# An antibody Fv against a putative LuxR family regulator

The surface this antibody covers has two parts: the target's N-terminal tail with the helix that follows it, and one face of a later helix bearing aromatic and polar side chains. The target is a putative LuxR family transcriptional regulator from Actinomycetes, possibly just one domain of it. Every structure and binding effect here is computed, not measured.

Target sequence: MSTLNPRELEVLAHLTVGKRNKAIASELGISESTVKFHVASVLQKLDVTNRGEAGAIGIRAGISPDATRVTVAHR

Starting design: VH: QVQLVQSGAEVKKPGASVKVSCKASGYTLTDYNTGWFRQAPGQGLEWIGDINPRLGTTNYNEIFKGKATMTADTSTNTAYMELSSLRSEDTAVYYCSRIDSDNFLDYWGQGTLVTVSS VL: DIQMTQRPDSLSASVGDRVTMSCKSSQSLLNTEANINSLTWYQQKPGQPPKLLIYWGSNRASGVPDRFSGSGSGTDFTFTISSLQPEDIATYYCQNYHGGKYTFGQGTKVEIK

Predicted starting complex, target first:
């Protein structure tokens, strides 16, 4: 995993369970446009071309929404 | 308030190493990535690398691989960057910066001048 | 890798002048799905660390005076100070973040005549 920042890890976690951008935006309290930009950043950092590939990498790396949400709760 | 305080200026001879510290206050280090940059006298900014302090994952500019080593001590809320095999060309001000959720460099340390001279 | 070229390298202007400078990237910085340009402008005053002024090409960061603005899209970007003030003596950098890499332009130095 490249140096994904904590928000990008949250986005990746949602990609592992197939959430669409609108749902991710709602859960994170940010705009859909910002989610699209984060997804693009995740794809670029993982060197993949689509969100399905990113989700697969996340699954192999043990990334999940529950683990990532624990990190976000530090706020 | 958010603040990054770096260690003081260093004077080193060629071949030595230097370790610069970056103590964060006003936020928990593991909630953000930390970036490292340098600026040679009269020159622009150059990215060295960044670290995710929670995971310990690092990403280095290719030209600094094998030269720079970034670490973090979460118990002291402090990030570190070590440069090895110093040369006169490494004379620069070294900065740490907090990387926000959008990868913006929103807070910067005051800088650490490292002078390498024989 | 993306290269960022700023023009001019330096300029001199009087207080109250409108100042413009450009930043040109070797590749488009526009994310067409998000409609966001990954272009940031920083101010660095002498002896200080950089300070973020403009993000995503045209958005002013919190607390940044409205005399500072950014415009442009794709490969060509402009930074403007509508009325130069003495405290604006600084070097201004454009910067891109792509694929986990930070790339800065070489800077435009602004001085008062």
């Amino acid at each position: 995993m490249s140096t994904l920042n904590p928000r990008e890890l949250e986005v990746l976690a949602h990609l592992t369970v197939g959430k669409r951008n609108k749902a991710i935006a709602s859960e994170l309290g940010i705009s859909e446009s910002t989610v699209k930009f984060h997804v693009a950043s995740v794809l670029q950092k993982l060197d993949v071309t689509n969100r399905g590939e990113a989700g697969a990498i996340g699954i192999r790396a043990g990334i999940s929404p529950d683990a990532t949400r624990v990190t976000v709760a530090h706020r | 308030q958010v603040q990054l305080v770096q260690s003081g200026a260093e004077v080193k001879k060629p071949g030595a190493s230097v370790k610069v510290s970056c103590k964060a206050s006003g936020y928990t280090l593991t909630d953000y990535n930390t970036g490292w940059f340098r600026q040679a006298p009269g020159q622009g900014l150059e990215w060295i690398g960044d670290i995710n302090p929670r995971l310990g994952t690092t990403n280095y500019n290719e030209i600094f691989k094998g030269k720079a080593t970034m670490t973090a001590d979460t118990s002291t809320n402090t990030a570190y960057m070590e440069l090895s095999s110093l040369r006169s060309e490494d004379t620069a001000v070294y900065y740490c910066s907090r990387i926000d959720s959008d990868n913006f460099l929103d807070y910067w340390g005051q800088g650490t001048l490292v002078t390498v001279s024989s | 890798d993306i290269q960022m070229t700023q023009r001019p390298d330096s300029l001199s202007a009087s207080v109250g002048d409108r100042v413009t400078m450009s930043c040109k990237s070797s590749q488009s910085l526009l994310n067409t799905e998000a409609n966001i340009n990954s272009l940031t402008w920083y101010q660095q005053k002498p002896g200080q660390p950089p300070k973020l002024l403009i993000y995503w090409g045209s958005n002013r960061a919190s607390g940044v005076p409205d005399r500072f603005s950014g415009s442009g899209s794709g490969t060509d970007f402009t930074f403007t100070i509508s009325s130069l003030q003495p405290e604006d003596i600084a070097t201004y950098y454009c910067q891109n973040y792509h694929g986990g890499k930070y790339t800065f332009g070489q800077g435009t130095k602004v001085e008062i005549k």

Binder residues are marked VH or VL and numbered sequentially along each chain, not by an antibody numbering scheme. Each trial mutates the baseline, the best design so far, and is compared with it.

## Trial 1: VH Arg54 to Glu

If the binder carried this mutation, would its predicted binding get stronger?

Prediction: No, it would stay about the same. In CDR-H2, Arg54 has no steady contact, and Glu only grazes target Val72, which may explain why reversing the charge matters little. VH Asn59 gains packing on target Ser2, while hydrogen bonds from VH Asn33 to target Thr3 and VH Asp100 to target Asn5 disappear. The baseline stays.

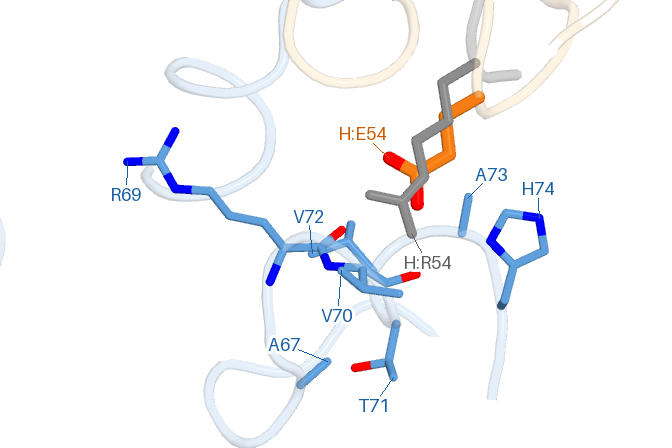
VH Arg54 to Glu near target Thr71 and Val72, with the old side chain gray, the new one orange and target residues blue. Here and below, any dashes link polar atoms that lie close in one sampled model; the discussion ignores those that don't recur across predictions.

## Trial 2: VH Asp31 to Tyr, Asn33 to Gly, Arg54 to Glu; VL Tyr97 to Phe

Is the expected effect of these mutations on affinity positive, negative, or null?

Prediction: Strongly negative, and the model cannot place the binder reliably. In the baseline, VH Asn33 in CDR-H1 hydrogen-bonds to the backbone of target Thr3 and Leu4, and VL Tyr97 in CDR-L3 to target Lys45. Gly and Phe lack the necessary polar groups. VH Asp31 only brushes target Pro6, so those losses are likelier causes, though neither is isolated. The set is dropped.

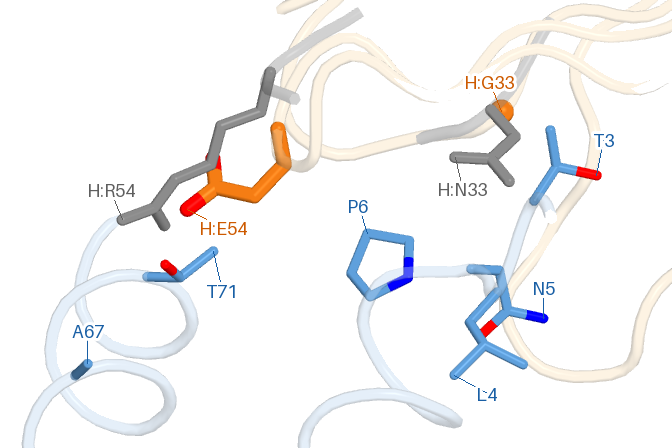
VH Arg54 to Glu and Asn33 to Gly, overlaid on the baseline pose, with target Thr3, Leu4, Asn5 and Thr71.

## Trial 3: VL Ile36 to Val

A quick check on this mutation's predicted binding: gain, loss, or wash?

Prediction: Loss. Both side chains pack on target Phe37 from CDR-L1, and VL Trp56 joins in. However, VL Asn31 leaves that ring, and VL Ala34 loses its backbone hydrogen bond to target Ser33 and its packing on target Lys36. In this baseline, the shorter side chain may let the loop shift. Ile stays.

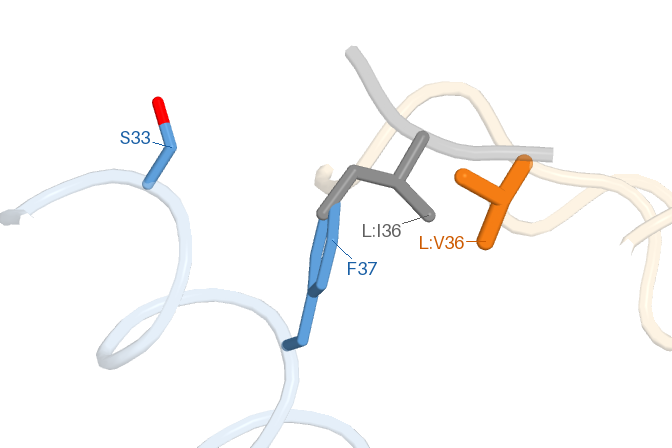
VL Ile36 to Val beside target Ser33 and Phe37.

## Trial 4: VH Asn33 to Leu, Leu55 to Met, Asn103 to Ser; VL Gly99 to Asn

In which direction are these mutations expected to shift affinity?

Prediction: Sharply downward, with no dependable pose. Leu cannot supply VH Asn33's side-chain hydrogen bonds, and Ser may be too short to replace those from VH Asn103, in CDR-H3, to target Asn5 and Glu8. The baseline also packs VH Leu55 on target Leu9 and bonds VL Gly99's backbone to target Gln44. Any of these changes could contribute, and none is kept.

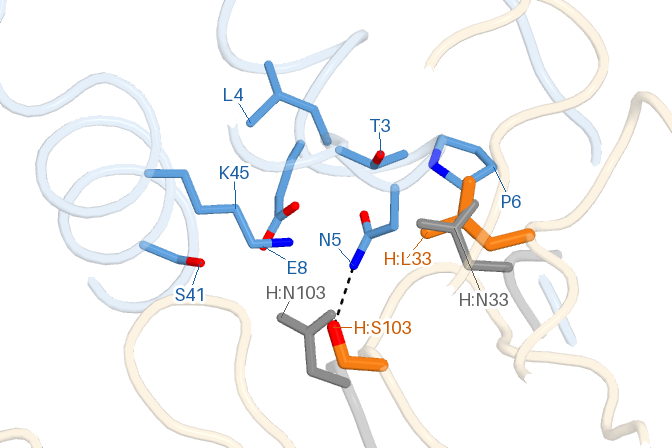
VH Asn33 to Leu and Asn103 to Ser with target Thr3, Leu4, Asn5 and Glu8.

## Trial 5: VH Asp31 to Ser, Arg54 to Glu; VL Asn31 to Ile, Gly57 to Ala

Imagine a binder differing from the baseline only by these mutations. How would its predicted affinity compare?

Prediction: Higher. VL Ile31 packs on target Phe37 as Asn did, but offers the ring a nonpolar partner. That is a plausible cause, though not an isolated one. VH Ser31 still just brushes target Pro6, and VH Glu54 and VL Ala57 make no steady contact.

Elsewhere, VL Trp56 gains packing on target Phe37 as VL Ser38 loses it. VH Asn59 and the backbone of VL Gly99 engage target Ser2, while VH Asn33 loses its bond to target Thr3. All four mutations enter the baseline.

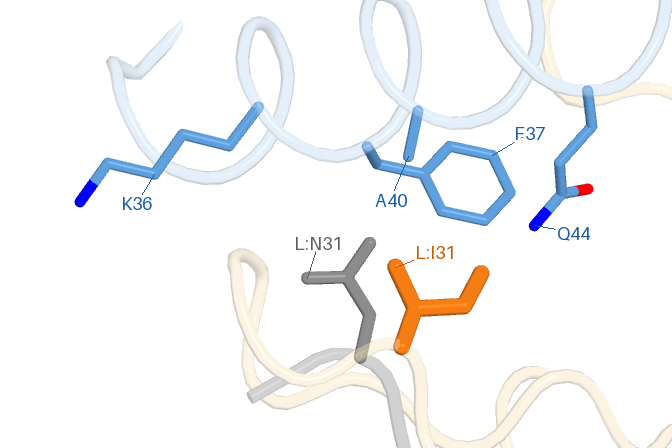
VL Asn31 to Ile among target Lys36, Phe37, Ala40 and Gln44.

## Trial 6: VL Lys101 to Arg

Could this mutation weaken the modelled interaction?

Prediction: Unlikely; it should stay similar. This CDR-L3 swap preserves the positive charge, and neither side chain steadily contacts the target. Lys stays.

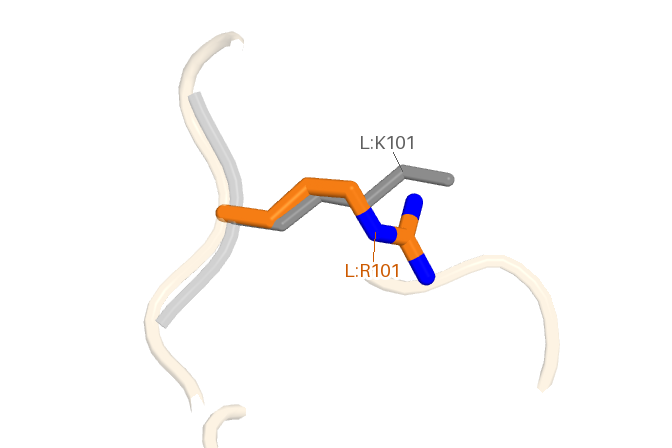
VL Lys101 to Arg, with no target residue near enough to draw.

## Trial 7: VH Glu54 to Leu, Asp100 to Asn

With these mutations, would predicted binding get stronger?

Prediction: No, it would change little. VH Leu54 skims target Val72, where Glu had no steady contact. In CDR-H3, VH Asp100's backbone hydrogen bond to target Asn5 fades to a light touch with Asn. Neither negative charge appears essential, and the baseline stands.

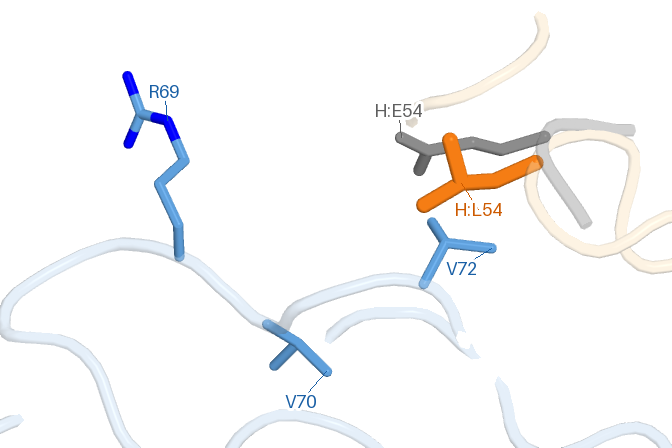
VH Glu54 to Leu near target Arg69, Val70 and Val72.

## Trial 8: VH Ser31 to Asn, Tyr32 to Arg, Asp100 to Glu, Asn103 to His

Is the expected effect on affinity positive, negative, or null?

Prediction: Strongly negative, leaving the pose uncertain. In this baseline, VH Asn103 hydrogen-bonds to target Asn5, Glu8 and Lys45, a network that a bulkier His ring may not fit. VH Ser31 and Tyr32 only graze target Pro6, and VH Asp100 bonds through its backbone. Suspicion therefore falls on VH His103, without proof. All four are discarded.

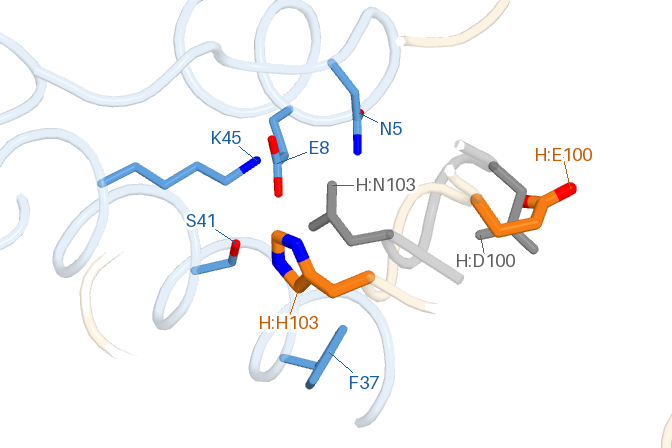
VH Asn103 to His and Asp100 to Glu, overlaid on the baseline pose, with target Asn5, Glu8 and Lys45.

## Trial 9: VH Asn103 to Leu

For predicted binding, is this a gain, a loss, or a wash?

Prediction: A large loss, and no trustworthy pose emerges. Leu is close to Asn in size but cannot hydrogen-bond through its side chain to target Asn5, Glu8 or Lys45. Together with the sets containing Ser and His, this single mutation suggests that the site needs both the amide's polarity and its shape. Asn stays.

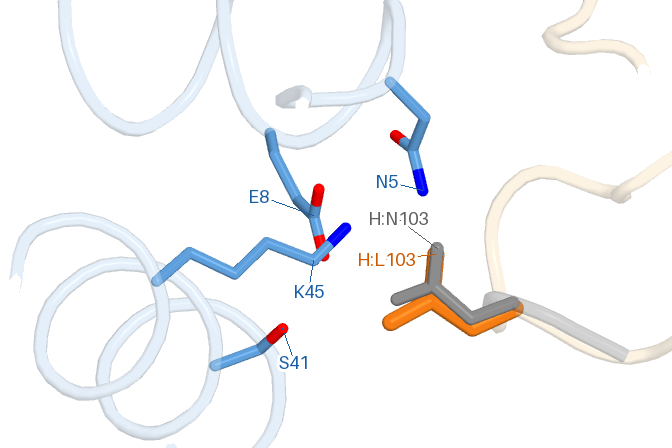
VH Asn103 to Leu, overlaid on the baseline pose, with target Asn5, Glu8, Ser41 and Lys45.

## Trial 10: VH Ser101 to Tyr

Which way is this mutation expected to move affinity?

Prediction: Neither way, to any clear degree. This CDR-H3 position keeps its backbone hydrogen bond to target Asn5 and its packing on target Arg7. Tyr adds packing on target Pro6 without evident benefit, perhaps because the backbone does the main work. Ser stays.

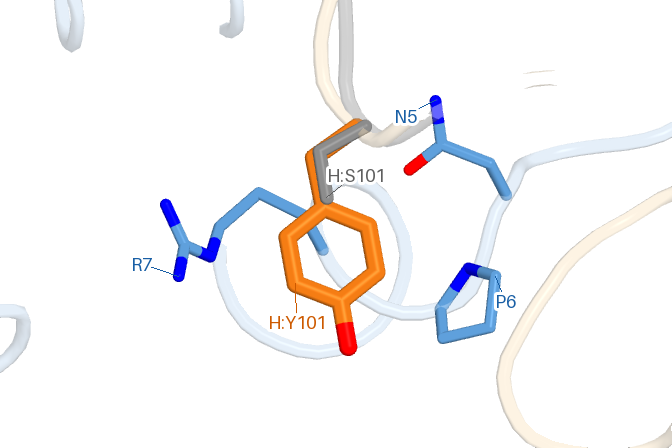
VH Ser101 to Tyr beside target Asn5, Pro6 and Arg7.

## Trial 11: VH Tyr32 to Trp, Leu55 to Arg

How would the predicted affinity of this variant compare with the baseline's?

Prediction: Lower. VH Trp32 grazes target Pro6 just as Tyr does. VH Arg55 packs on target Leu9, which Leu only brushes in this baseline. Putting a charge against that nonpolar side chain may be costly, but the larger Trp could also be responsible. Neither is kept.

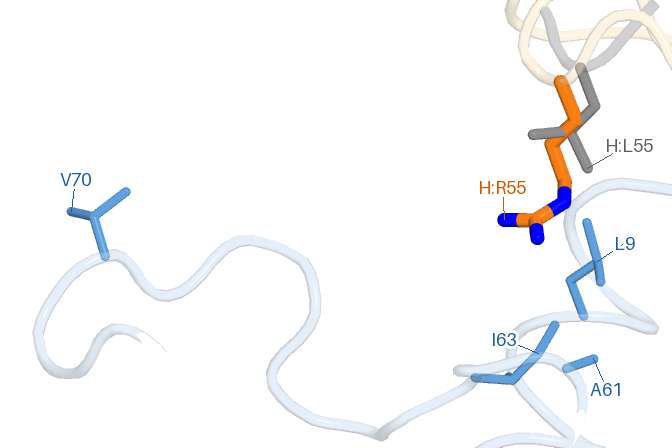
VH Leu55 to Arg near target Leu9, Ala61, Ile63 and Val70.

## Trial 12: VH Phe104 to Leu; VL Ser38 to Val

Could these mutations weaken the modelled interaction?

Prediction: Unlikely; they should strengthen it. VL Ser38 has no steady contact, whereas Val brings a nonpolar group to the edge of target Phe37. VH position 104 has no steady contact with either side chain, but nearby VH Asp102 now packs on that ring too. A snugger fit around it may explain the gain, though the mutations' shares are unknown. Both join the baseline.

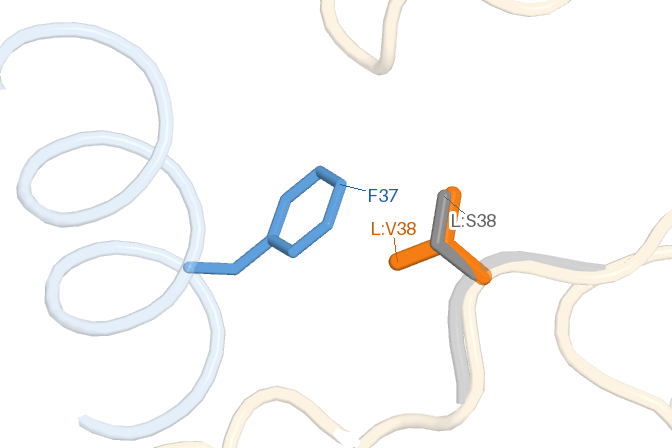
VL Ser38 to Val beside target Phe37.

## Trial 13: VH Glu54 to Leu, Asp100 to Asn

If the updated baseline carried this pair, would its predicted binding get stronger?

Prediction: No, it would again stay about the same. VH position 54 trades a faint contact with target Thr71 for one with target His74. VH position 100 touches target Asn5 lightly either way. These marginal contacts seem to count for little, and the baseline is unchanged.

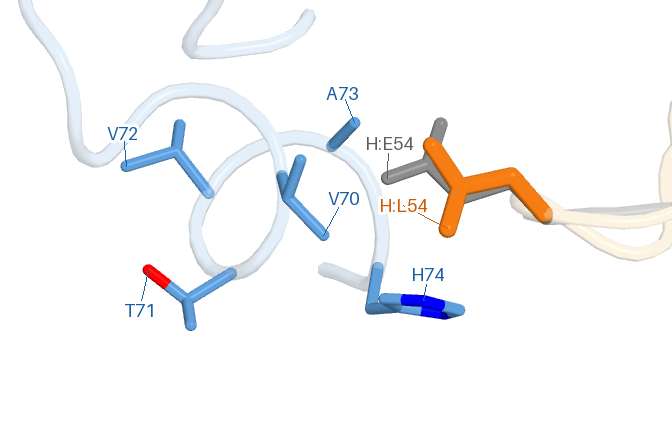
VH Glu54 to Leu near target Thr71, Val72 and His74.

## Trial 14: VL Tyr97 to Glu

Is the expected effect of this mutation on affinity positive, negative, or null?

Prediction: Positive. Tyr both hydrogen-bonds to and packs on target Lys45, while Glu only just reaches it, so direct contacts do not explain the gain. Attraction between the carboxylate and the positive lysine may, since it needs no tight packing. Glu97 is carried forward.

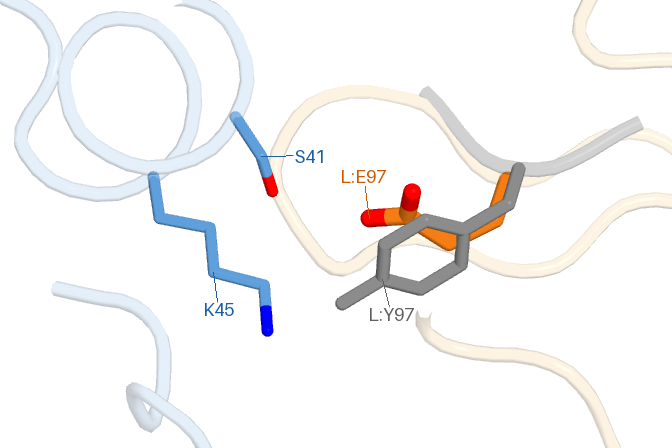
VL Tyr97 to Glu near target Ser41 and Lys45.

## Trial 15: VH Ser31 to Asn, Tyr32 to Phe, Thr57 to Leu; VL Ile36 to Val

Do these mutations add up to a predicted gain, loss, or wash?

Prediction: Wash. VH positions 31 and 32 still graze target Pro6. In CDR-H2, VH Leu57 keeps Thr's faint contact with target Thr3 and adds one with target His74, while VH Asn59 gains a backbone hydrogen bond to target Thr3. VL Val36 still packs on target Phe37. Its earlier cost may be offset here or depend on its neighbours. The baseline stays.

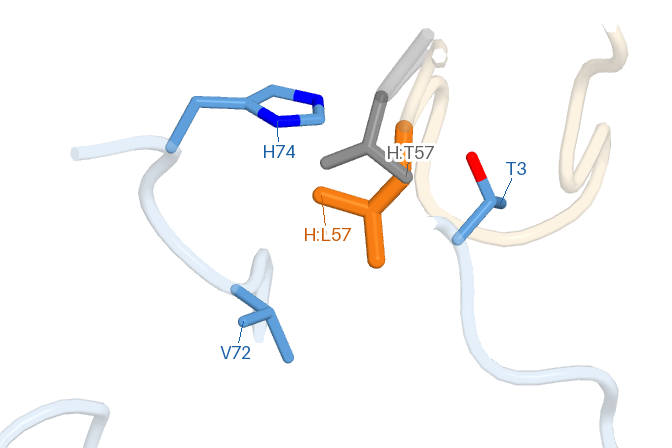
VH Thr57 to Leu near target Thr3, Val72 and His74.

## Trial 16: VL Ala34 to Tyr, Ile36 to Met

In which direction is this pair expected to shift affinity?

Prediction: Downward. VL Tyr34 keeps Ala's packing on target Lys36 and Phe37 and adds a hydrogen bond to the former's backbone. VL Met36, like Ile, packs on target Phe37. Across the interface, VH Asn59 gains a bond to target Thr3, but VH Asn52 loses its bond to target Leu4's backbone. A bulkier CDR-L1 may nudge the whole binder. Neither mutation is kept.

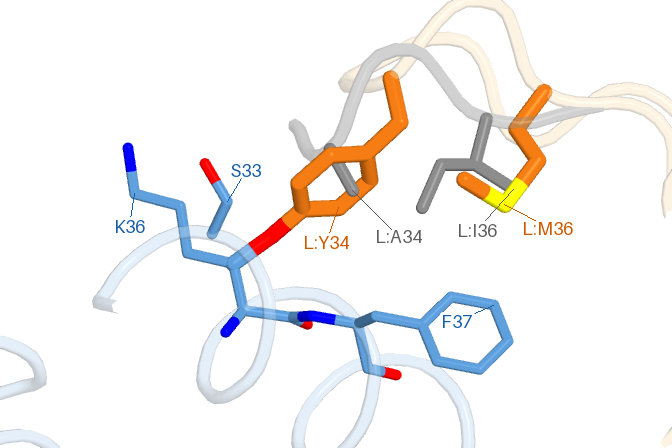
VL Ala34 to Tyr and Ile36 to Met beside target Ser33, Lys36 and Phe37.

## Trial 17: VH Leu55 to Ala

How would predicted affinity compare if only this residue differed from the baseline?

Prediction: Roughly unchanged. Leu and Ala both make only glancing contact with target Leu9, so the larger side chain apparently adds little. Leu stays.

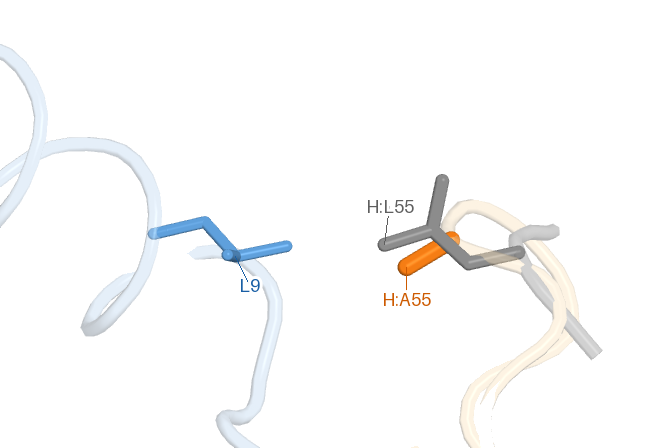
VH Leu55 to Ala beside target Leu9.

## The resulting design

The best design comes from trial 14, with a confidently modelled interface and far better predicted binding than the start. It carries VH Asp31 to Ser, Arg54 to Glu and Phe104 to Leu, plus VL Asn31 to Ile, Ser38 to Val, Gly57 to Ala and Tyr97 to Glu.

Final design: VH: QVQLVQSGAEVKKPGASVKVSCKASGYTLTSYNTGWFRQAPGQGLEWIGDINPELGTTNYNEIFKGKATMTADTSTNTAYMELSSLRSEDTAVYYCSRIDSDNLLDYWGQGTLVTVSS VL: DIQMTQRPDSLSASVGDRVTMSCKSSQSLLITEANINVLTWYQQKPGQPPKLLIYWASNRASGVPDRFSGSGSGTDFTFTISSLQPEDIATYYCQNEHGGKYTFGQGTKVEIK

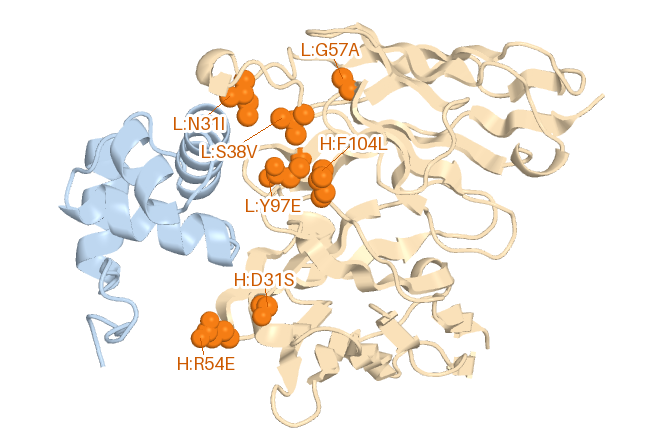
The whole final complex, with the target pale blue, the binder pale orange and side chains that differ from the start as orange spheres.

## What this target wants from a binder

The predictions favor compact polar partners for the target's N-terminal stretch. VH Asn33 and Asn52 bond to target Leu4's backbone, VH Asp50 to target Thr3, and the backbones of VH Asp100 and Ser101 to target Asn5. VH Asn103 has the clearest support, linking both parts of the site through target Asn5, Glu8, Ser41 and Lys45.

Around target Phe37, they favor nonpolar packing from VL Ile31, Ala34, Ile36 and Trp56, with VL Val38 at the edge. Near target Lys45, they prefer Glu to Tyr at VL position 97. VL His98 and the backbone of VL Gly99 hold target Gln44.

They argue against replacing VH Asn103 and, on evidence from combined mutations only, against replacing VH Asn33, enlarging VL positions 34 and 36 together, or pairing VH Trp32 with Arg55. Shortening VL Ile36 is risky. Extra contacts at the rim, as at VH positions 54 and 101, bring no clear predicted benefit.